# Mutating an antibody Fv against a DUF2635 domain-containing protein

An arginine projects from a helix of the target, a DUF2635 domain-containing protein from Pseudomonadota, and meets tryptophans and glutamates of the antibody. Beside it lie serines, leucines and a proline-containing loop. Every structure described here is computed rather than measured, as is every gain, loss or absence of change.

Target sequence: MSATAHLIPKPGLLVADPTTLRFLPVEGAEMPLSSYWLRRLQEGDVVRRPAVLARKSNLKTKPAPVSPATAPEAS

Starting Fv: VH: QVQLQQSGAELMKPGASVKISCKATGYSFTLDIMEWVKQRPGHGLEWIGEILLDYGVTNYNEKFKGKATFTADTSSNTAYMQLSSLTSEDSAVYYCARWVFKGGKWMQYWGQGTSVTVSS VL: DIKMTQSPSSMYASLGERVTITCKASQDVGNERSWFQQKPGKSPKTLIYRVSKLADGVPSRFSGSGSGQDYSLTISSLEYEDMGIYYCLQEFPQPKTFGSGTKLEIK

Folding the sequences together gives this model.
């Protein structure tokens, strides 16, 4: 049972998944937490989508017409 | 400056358990990654696993599952590795290592090592 | 698990010489590759991370390069303090795996 997070790459940046050697999609993907991904988070190369937002659905959060990198904090 | 201070050498009997500590001193308030490495003469270096301190997540090398257990006490800034059911194969020097991101650069700090000797 | 084949296993070199140590992964892996130096009785010291990035405090005579399966560490001009054992490491995918080491001695 491994912990995961939805990680979204910084706009315009290609971030590789180290196990597949493919790039994360623009909308991000669910990734297992590891030192690789924590380092990408610390660098600002990926950001974490809040877990509450991912669990509930988009009905509570309308699409933002401005910066897509800012989401409500789920904690 | 960040430093990692490990607990002292241990002389252990087969079947016992030992807990090695690794205390971080200096500045570190960000996401923390603590890794553990085993070194034996003739067997080189082996990665045991990692603990992601902000998340409480552990990732073990499958070879060490059931042998090693990682914990941490954030109030004392100390990580621990417990080795269970000790055998002579567990005789080694054990290192902790920590990645720190500062000033746009990654730095890795290593503890001084803890020698564990298992003898009958 | 990824096997890291490091060569040579030992070598002698003179002060001021250019030294290259190589490491081959058993399959194509990403760019999370590191190099470490270990002196007798001491803990490892990280020299290079992410193939070619110099760790803080490491002299610029050290450099790393490579892609795919083939990676190398170069010391452009050997100094006495560079004597020791050098290890490569592939960090992802996990488990992380080390090369067997290269003992560098100065003649």
């Amino acid at each position: 049972m491994s912990a995961t997070a939805h990680l979204i790459p910084k706009p315009g940046l290609l971030v590789a998944d180290p196990t597949t050697l493919r790039f994360l999609p623009v909308e991000g993907a669910e990734m297992p937490l590891s030192s690789y991904w924590l380092r990408r988070l610390q660098e600002g190369d990926v950001v974490r989508r809040p877990a509450v937002l991912a669990r509930k659905s988009n009905l509570k959060t309308k699409p933002a017409p401005v910066s897509p990198a800012t989401a409500p904090e789920a904690s | 400056q960040v430093q990692l201070q490990q607990s002292g050498a241990e002389l252990m009997k087969p079947g016992a358990s030992v807990k090695i500590s690794c205390k971080a001193t200096g500045y570190s308030f960000t996401l923390d990654i603590m890794e553990w490495v085993k070194q034996r003469p003739g067997h080189g270096l082996e990665w045991i696993g990692e603990i992601l301190l902000d998340y409480g997540v552990t990732n073990y090398n499958e070879k060490f599952k059931g042998k090693a257990t990682f914990t941490a006490d954030t109030s004392s800034n100390t990580a621990y590795m417990q080795l269970s059911s000790l055998t002579s194969e567990d005789s080694a020097v054990y290192y902790c290592a920590r990645w720190v991101f500062k000033g746009g650069k990654w730095m890795q700090y290593w503890g001084q090592g803890t020698s564990v000797t298992v003898s009958s | 698990d990824i096997k890291m084949t490091q060569s040579p296993s030992s070598m002698y070199a003179s002060l001021g010489e250019r030294v290259t140590i190589t490491c081959k992964a058993s399959q194509d892996v990403g760019n999370e590759r590191s190099w470490f130096q270990q002196k007798p009785g001491k803990s490892p010291k990280t020299l290079i991370y992410r193939v070619s990035k110099l760790a803080d405090g490491v002299p610029s005579r050290f450099s790393g390069s490579g892609s795919g399966q083939d990676y190398s560490l170069t010391i452009s001009s050997l100094e006495y303090e560079d004597m020791g054992i050098y290890y490569c490491l592939q960090e992802f995918p996990q488990p992380k795996t080390f090369g067997s080491g290269t003992k560098l001695e100065i003649k």

Numbering runs sequentially along each chain and follows no antibody scheme. Each step mutates the reference, the best design so far, and is compared with it.

## Light-chain K96R

Light-chain K96R leaves predicted binding essentially unchanged. In CDR-L3, both lysine and arginine hydrogen-bond to target Ser35 and hold a positive charge near target Arg39. The reference keeps lysine.

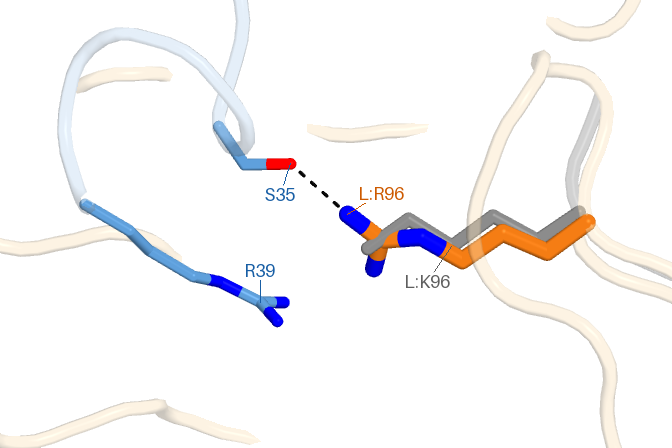
Light-chain K96R, with the old side chain gray, the new one orange, and target Ser35 and Arg39 blue. These views use one predicted model apiece and draw its polar contacts as dashes; only those that persist from model to model count as bonds in the text.

## Heavy-chain L52I

Heavy-chain L52I is strongly disfavored by the calculation. The CDR-H2 leucine lies against target Leu33, Ser34, Ser35 and Leu38, whereas isoleucine reaches only Ser34 and Leu38. Branching closer to the backbone probably fits this surface poorly.

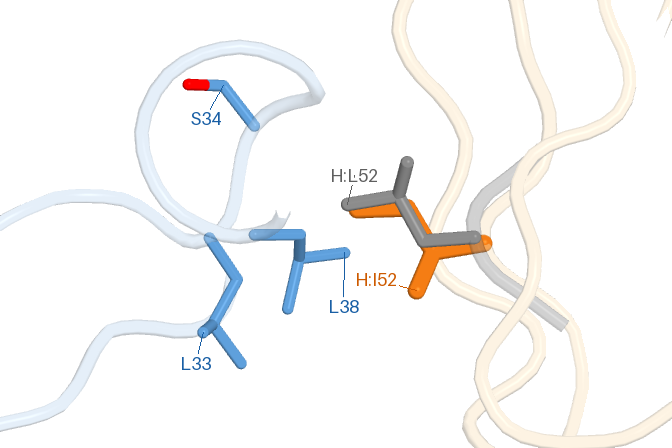
Heavy-chain L52I near target Leu33, Ser34 and Leu38, with the old binder overlaid on the new pose.

## Heavy-chain W106E

With heavy-chain W106E, the modelled interaction gets much weaker. The CDR-H3 tryptophan covers target Arg39, Gln42 and Glu43 and hydrogen-bonds to Glu43. Glutamate still touches Arg39 and forms salt bridges with it and Arg40, but sits near the like-charged Glu43, and the pose shifts. Ion pairs apparently cannot replace the broad indole ring.

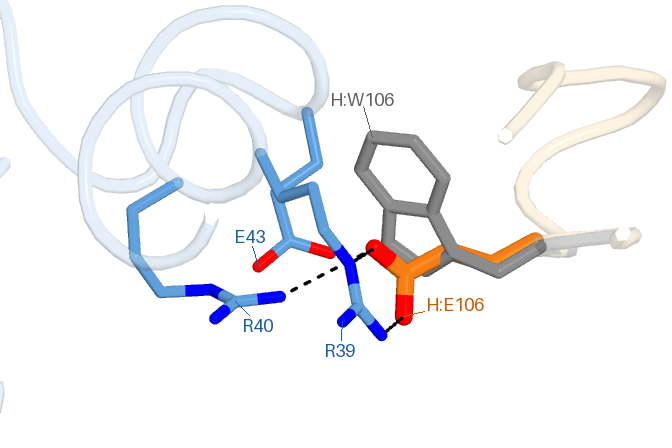
Heavy-chain W106E near target Arg39, Arg40 and Glu43, with the old binder overlaid on the new pose.

## Heavy-chain N59Q

Predicted binding is weaker after heavy-chain N59Q. The CDR-H2 asparagine hydrogen-bonds to the backbone of target Leu33, while glutamine merely grazes target Met1. The extra methylene likely carries the amide out of position.

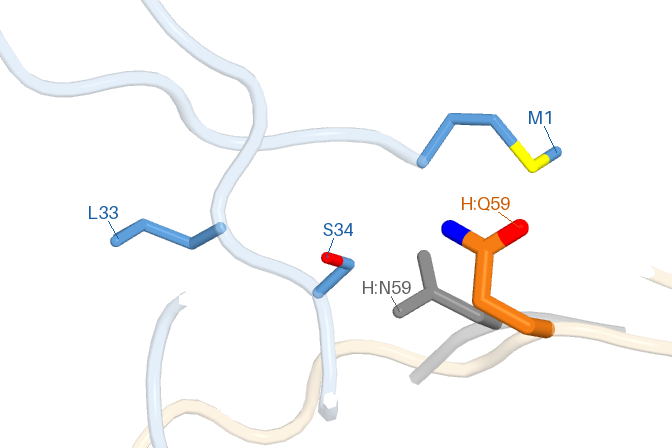
Heavy-chain N59Q with target Met1, Leu33 and Ser34.

## Heavy-chain Y55F

Heavy-chain Y55F is neutral in the calculation and is not retained. Either ring in CDR-H2 rests on target Leu33 and Leu38, and phenylalanine also meets target Arg48. The hydroxyl appears dispensable.

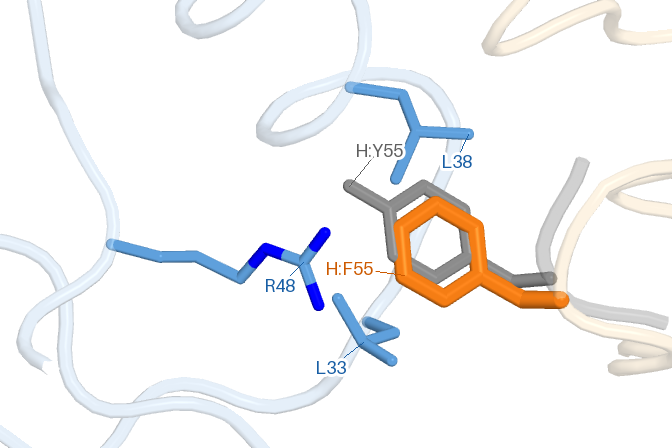
Heavy-chain Y55F near target Leu33, Leu38 and Arg48, with the old binder overlaid on the new pose.

## Light-chain F92L

Light-chain F92L is predicted to destabilize the complex. The CDR-L3 phenylalanine contacts target Pro18, Ser35 and Tyr36. Leucine gives up Ser35, and the backbone hydrogen bond from heavy-chain Leu31 to target Gln42 also disappears. The smaller side chain may fill this space less well.

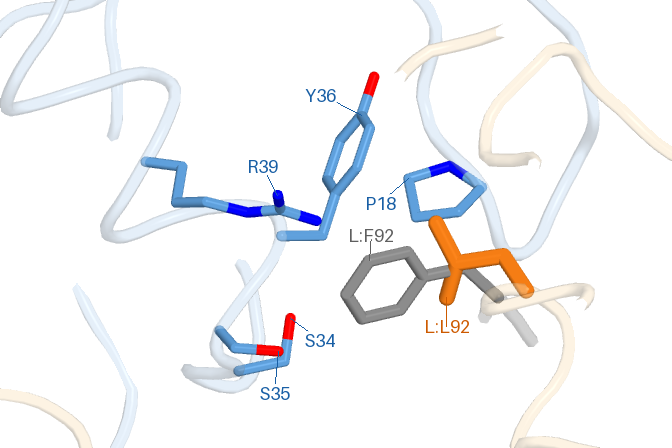
Light-chain F92L with target Pro18, Ser35, Tyr36 and their neighbors.

## Heavy-chain N59F

The calculation disfavors heavy-chain N59F. Phenylalanine cannot reproduce the hydrogen bond to target Leu33 and finds no lasting contact of its own. Heavy-chain Glu50 also loses its packing against target Ser35.

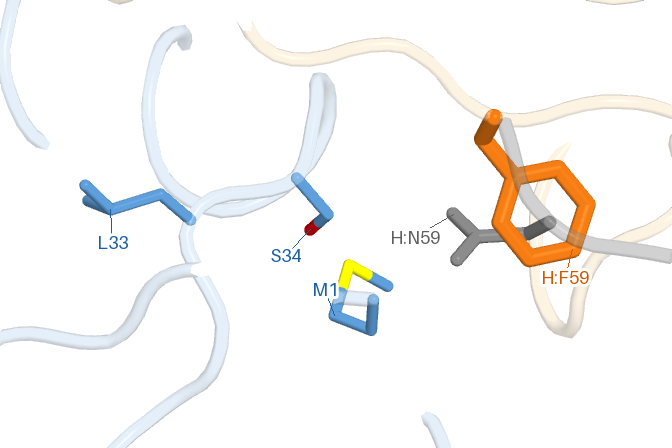
Heavy-chain N59F with target Met1, Leu33 and Ser34.

## Heavy-chain E50N+L52Y

Heavy-chain E50N+L52Y makes predicted binding far weaker. In the reference CDR-H2, Glu50 hydrogen-bonds to the backbone and side chain of target Ser35, which heavy-chain Leu52 also touches. The variant has no reliable pose, so its contacts are unknown and neither mutation can be singled out.

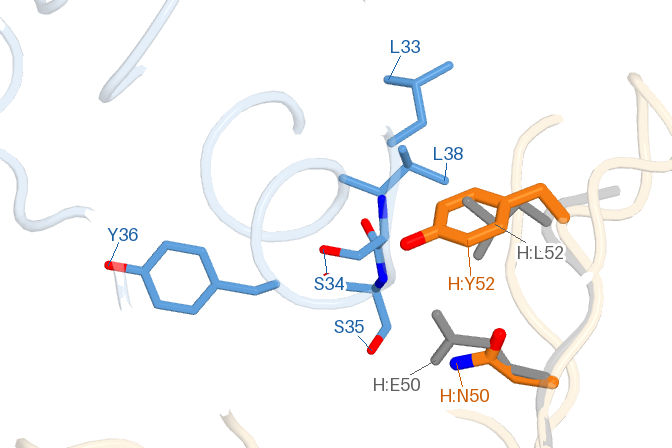
Heavy-chain E50N+L52Y superposed on the earlier pose, with target Leu33 to Tyr36 and Leu38.

## Light-chain E91D

Light-chain E91D is predicted to stabilize the complex, and the variant becomes the reference. Both acids form a salt bridge from CDR-L3 to target Arg39, so the contact changes lie elsewhere. Heavy-chain Val57 now meets target Ala3, heavy-chain Asn59 hydrogen-bonds to target Ser2, and light-chain Phe92 trades target Ser35 for Ala16. Heavy-chain Leu31 loses its backbone bond to target Gln42. The shorter acid may let the partners settle differently while preserving the ion pair.

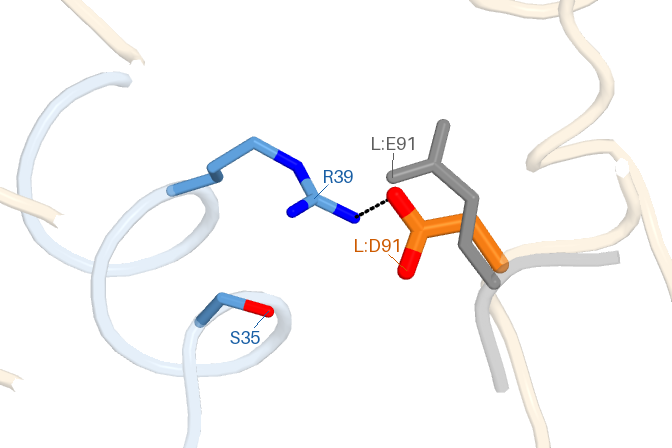
Light-chain E91D with target Ser35 and Arg39.

## Heavy-chain T30I

Heavy-chain T30I makes no appreciable difference to predicted binding. Neither residue at this CDR-H1 position steadily engages the target, although heavy-chain Asn59 loses its bond to target Ser2. Threonine stays.

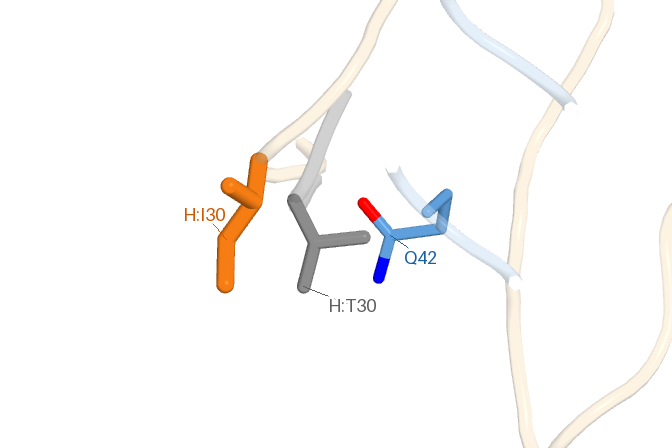
Heavy-chain T30I with target Gln42.

## Heavy-chain N59L

The modelled interaction gets much weaker with heavy-chain N59L. Leucine resembles asparagine in size but lacks the amide that bonds to target Ser2 and the Leu33 backbone. No dependable pose emerges, leaving the size of the penalty unexplained.

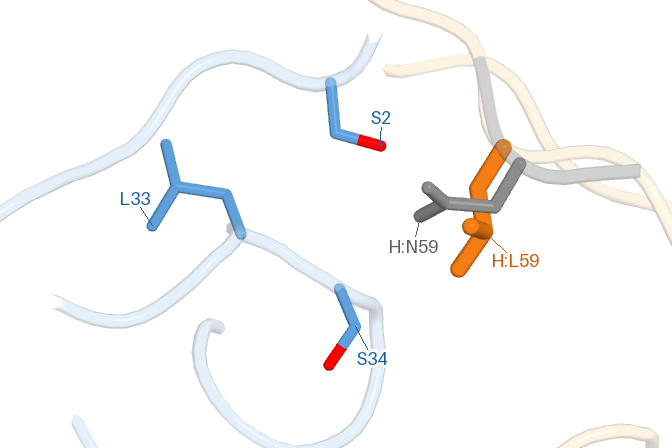
Heavy-chain N59L superposed on the earlier pose, with target Ser2, Leu33 and Ser34.

## Light-chain E32D

After light-chain E32D, predicted binding is about the same, and the reference stands. Either acid in CDR-L1 lies against target Tyr36 and pairs with target Arg39 and Arg40. The bond between heavy-chain Asn59 and target Ser2 again vanishes without evident cost, suggesting that it contributes little.

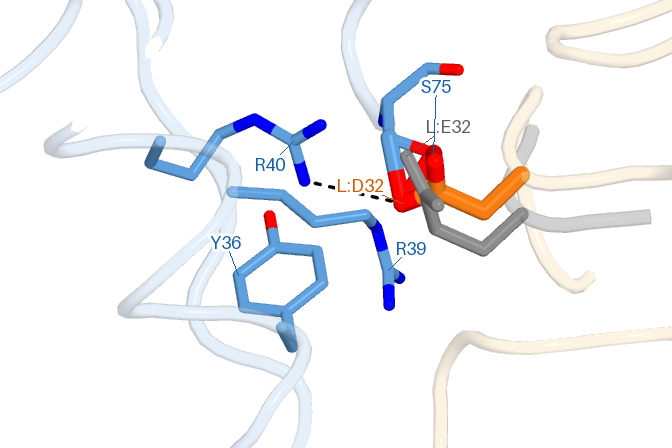
Light-chain E32D with target Tyr36, Arg39, Arg40 and Ser75.

## Heavy-chain L31V + light-chain G30Y

Predicted binding is stronger with heavy-chain L31V + light-chain G30Y, and both mutations enter the reference. Valine in CDR-H1 touches target Gln42, as leucine does. In CDR-L1, where glycine has no stable contact, tyrosine packs against target Ala16 and Phe23 and hydrogen-bonds to the Leu21 backbone. Light-chain Pro93 also reaches target Leu21, while heavy-chain Phe101 leaves target Glu43. Wider coverage of the target loop plausibly explains the gain, but this step does not separate the mutations.

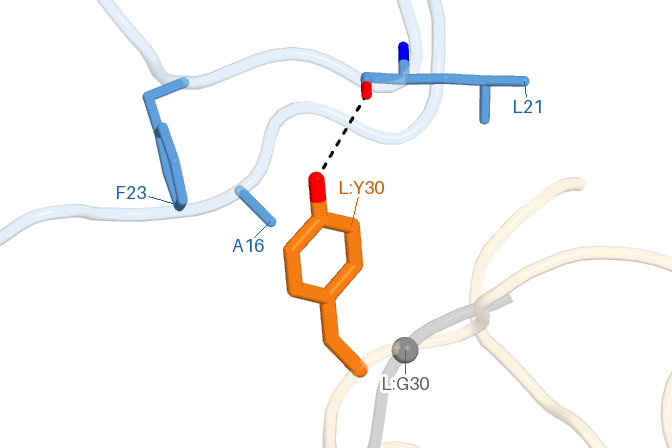
Light-chain G30Y with target Ala16, Leu21 and Phe23.

## Heavy-chain F101D + light-chain K96S

Heavy-chain F101D + light-chain K96S is disfavored by the calculation. Aspartate in CDR-H3 keeps phenylalanine's contact with target Gln42 and adds a hydrogen bond to it. Serine removes lysine's charge from beside target Arg39 but forfeits the bond to target Ser35. The cost could come from losing the ring, that bond, or both.

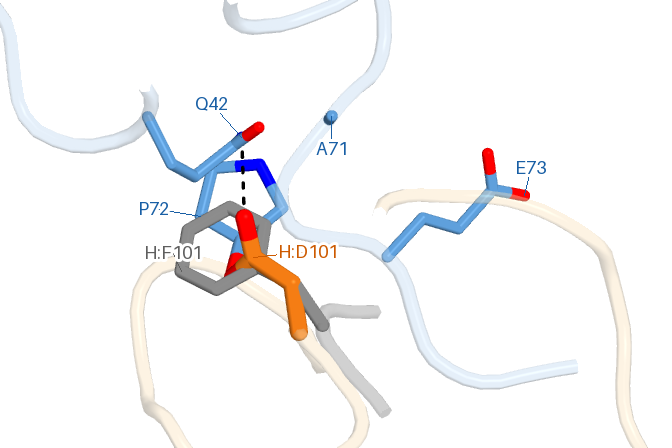
Heavy-chain F101D near target Gln42 and Ala71 to Glu73, with the old binder overlaid on the new pose.

## Heavy-chain N59P

Heavy-chain N59P is predicted to destabilize the complex. Proline has no hydrogen-bond donor and only brushes target Leu33, whose backbone asparagine engages. The salt bridge from light-chain Glu32 to target Arg39 is lost as well.

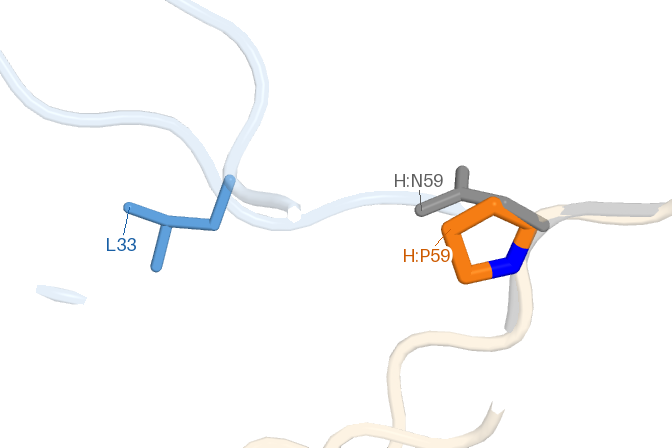
Heavy-chain N59P near target Leu33, with the old binder overlaid on the new pose.

## Light-chain Y30P

With light-chain Y30P, the modelled interaction gets weaker. Proline retains the contact with target Ala16 but loses Phe23 and the bond to the Leu21 backbone. This supports a contribution from tyrosine, though proline may also constrain CDR-L1 unfavorably.

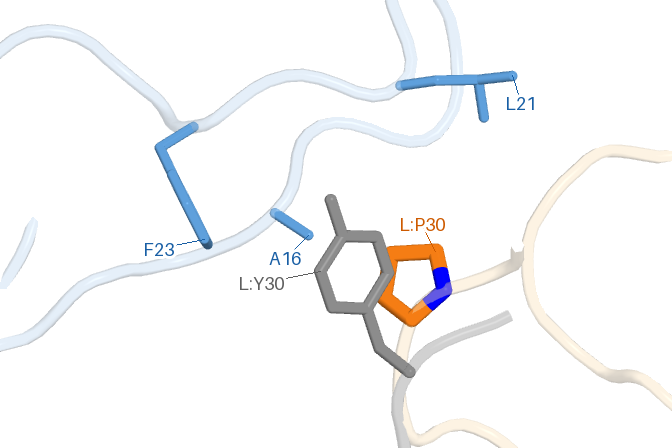
Light-chain Y30P with target Ala16, Leu21 and Phe23.

## Heavy-chain N59D + light-chain P93N

Heavy-chain N59D + light-chain P93N weakens predicted binding. Aspartate loses the bond to target Leu33, and heavy-chain Leu52 also parts from that residue. Heavy-chain Glu50 no longer packs against target Ser35 or bonds to its backbone. In CDR-L3, asparagine exchanges proline's contact with target Leu21 for packing against Pro18 and a bond to its backbone. The CDR-H2 losses may outweigh this exchange, but neither mutation is tested alone.

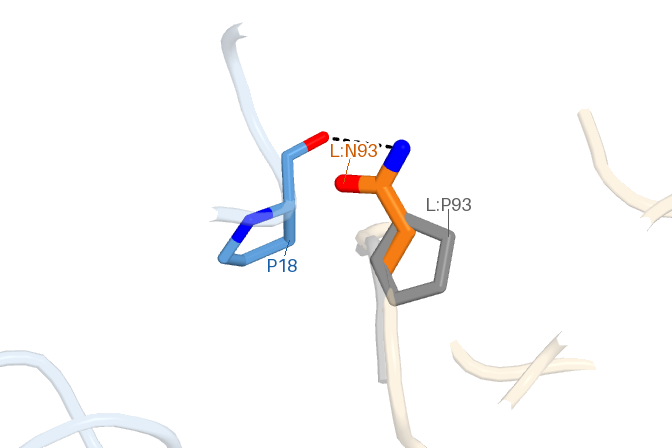
Light-chain P93N near target Pro18, with the old binder overlaid on the new pose.

## Heavy-chain L31V + light-chain G30Y+E91D

The best design overall carries heavy-chain L31V and light-chain G30Y+E91D. Its predicted binding is stronger than that of the starting Fv, and its interface is modelled with moderate confidence.

Final Fv: VH: QVQLQQSGAELMKPGASVKISCKATGYSFTVDIMEWVKQRPGHGLEWIGEILLDYGVTNYNEKFKGKATFTADTSSNTAYMQLSSLTSEDSAVYYCARWVFKGGKWMQYWGQGTSVTVSS VL: DIKMTQSPSSMYASLGERVTITCKASQDVYNERSWFQQKPGKSPKTLIYRVSKLADGVPSRFSGSGSGQDYSLTISSLEYEDMGIYYCLQDFPQPKTFGSGTKLEIK

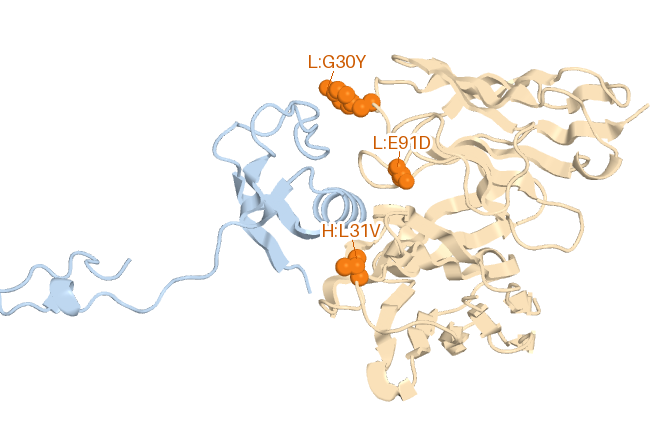
The final complex, with the target pale blue, the binder pale orange and side chains that differ from the start as orange spheres.

## What the target asks of a binder

Around target Arg39, the predictions favor a combination of acids and aromatic packing. Aspartate is preferred to glutamate at light-chain 91, either acid serves at light-chain 32, and tryptophan is much preferred to glutamate at heavy-chain 106.

Along target Leu33 to Leu38, precise fit appears to matter. The calculation favors leucine at heavy-chain 52 and asparagine at heavy-chain 59, probably for its bond to the target backbone, and accepts tyrosine or phenylalanine at heavy-chain 55. The favored designs also keep heavy-chain Glu50 and light-chain Lys96 bonded to target Ser35, although neither charge is removed in isolation. Against the target loop from Ala16 to Phe23, the predictions favor aromatic residues: light-chain Tyr30 and Phe92.

The changes to avoid, on these predictions, are replacing heavy-chain Asn59, altering the branching of heavy-chain Leu52, and exchanging well-packed rings for smaller side chains, even ones that offer new salt bridges.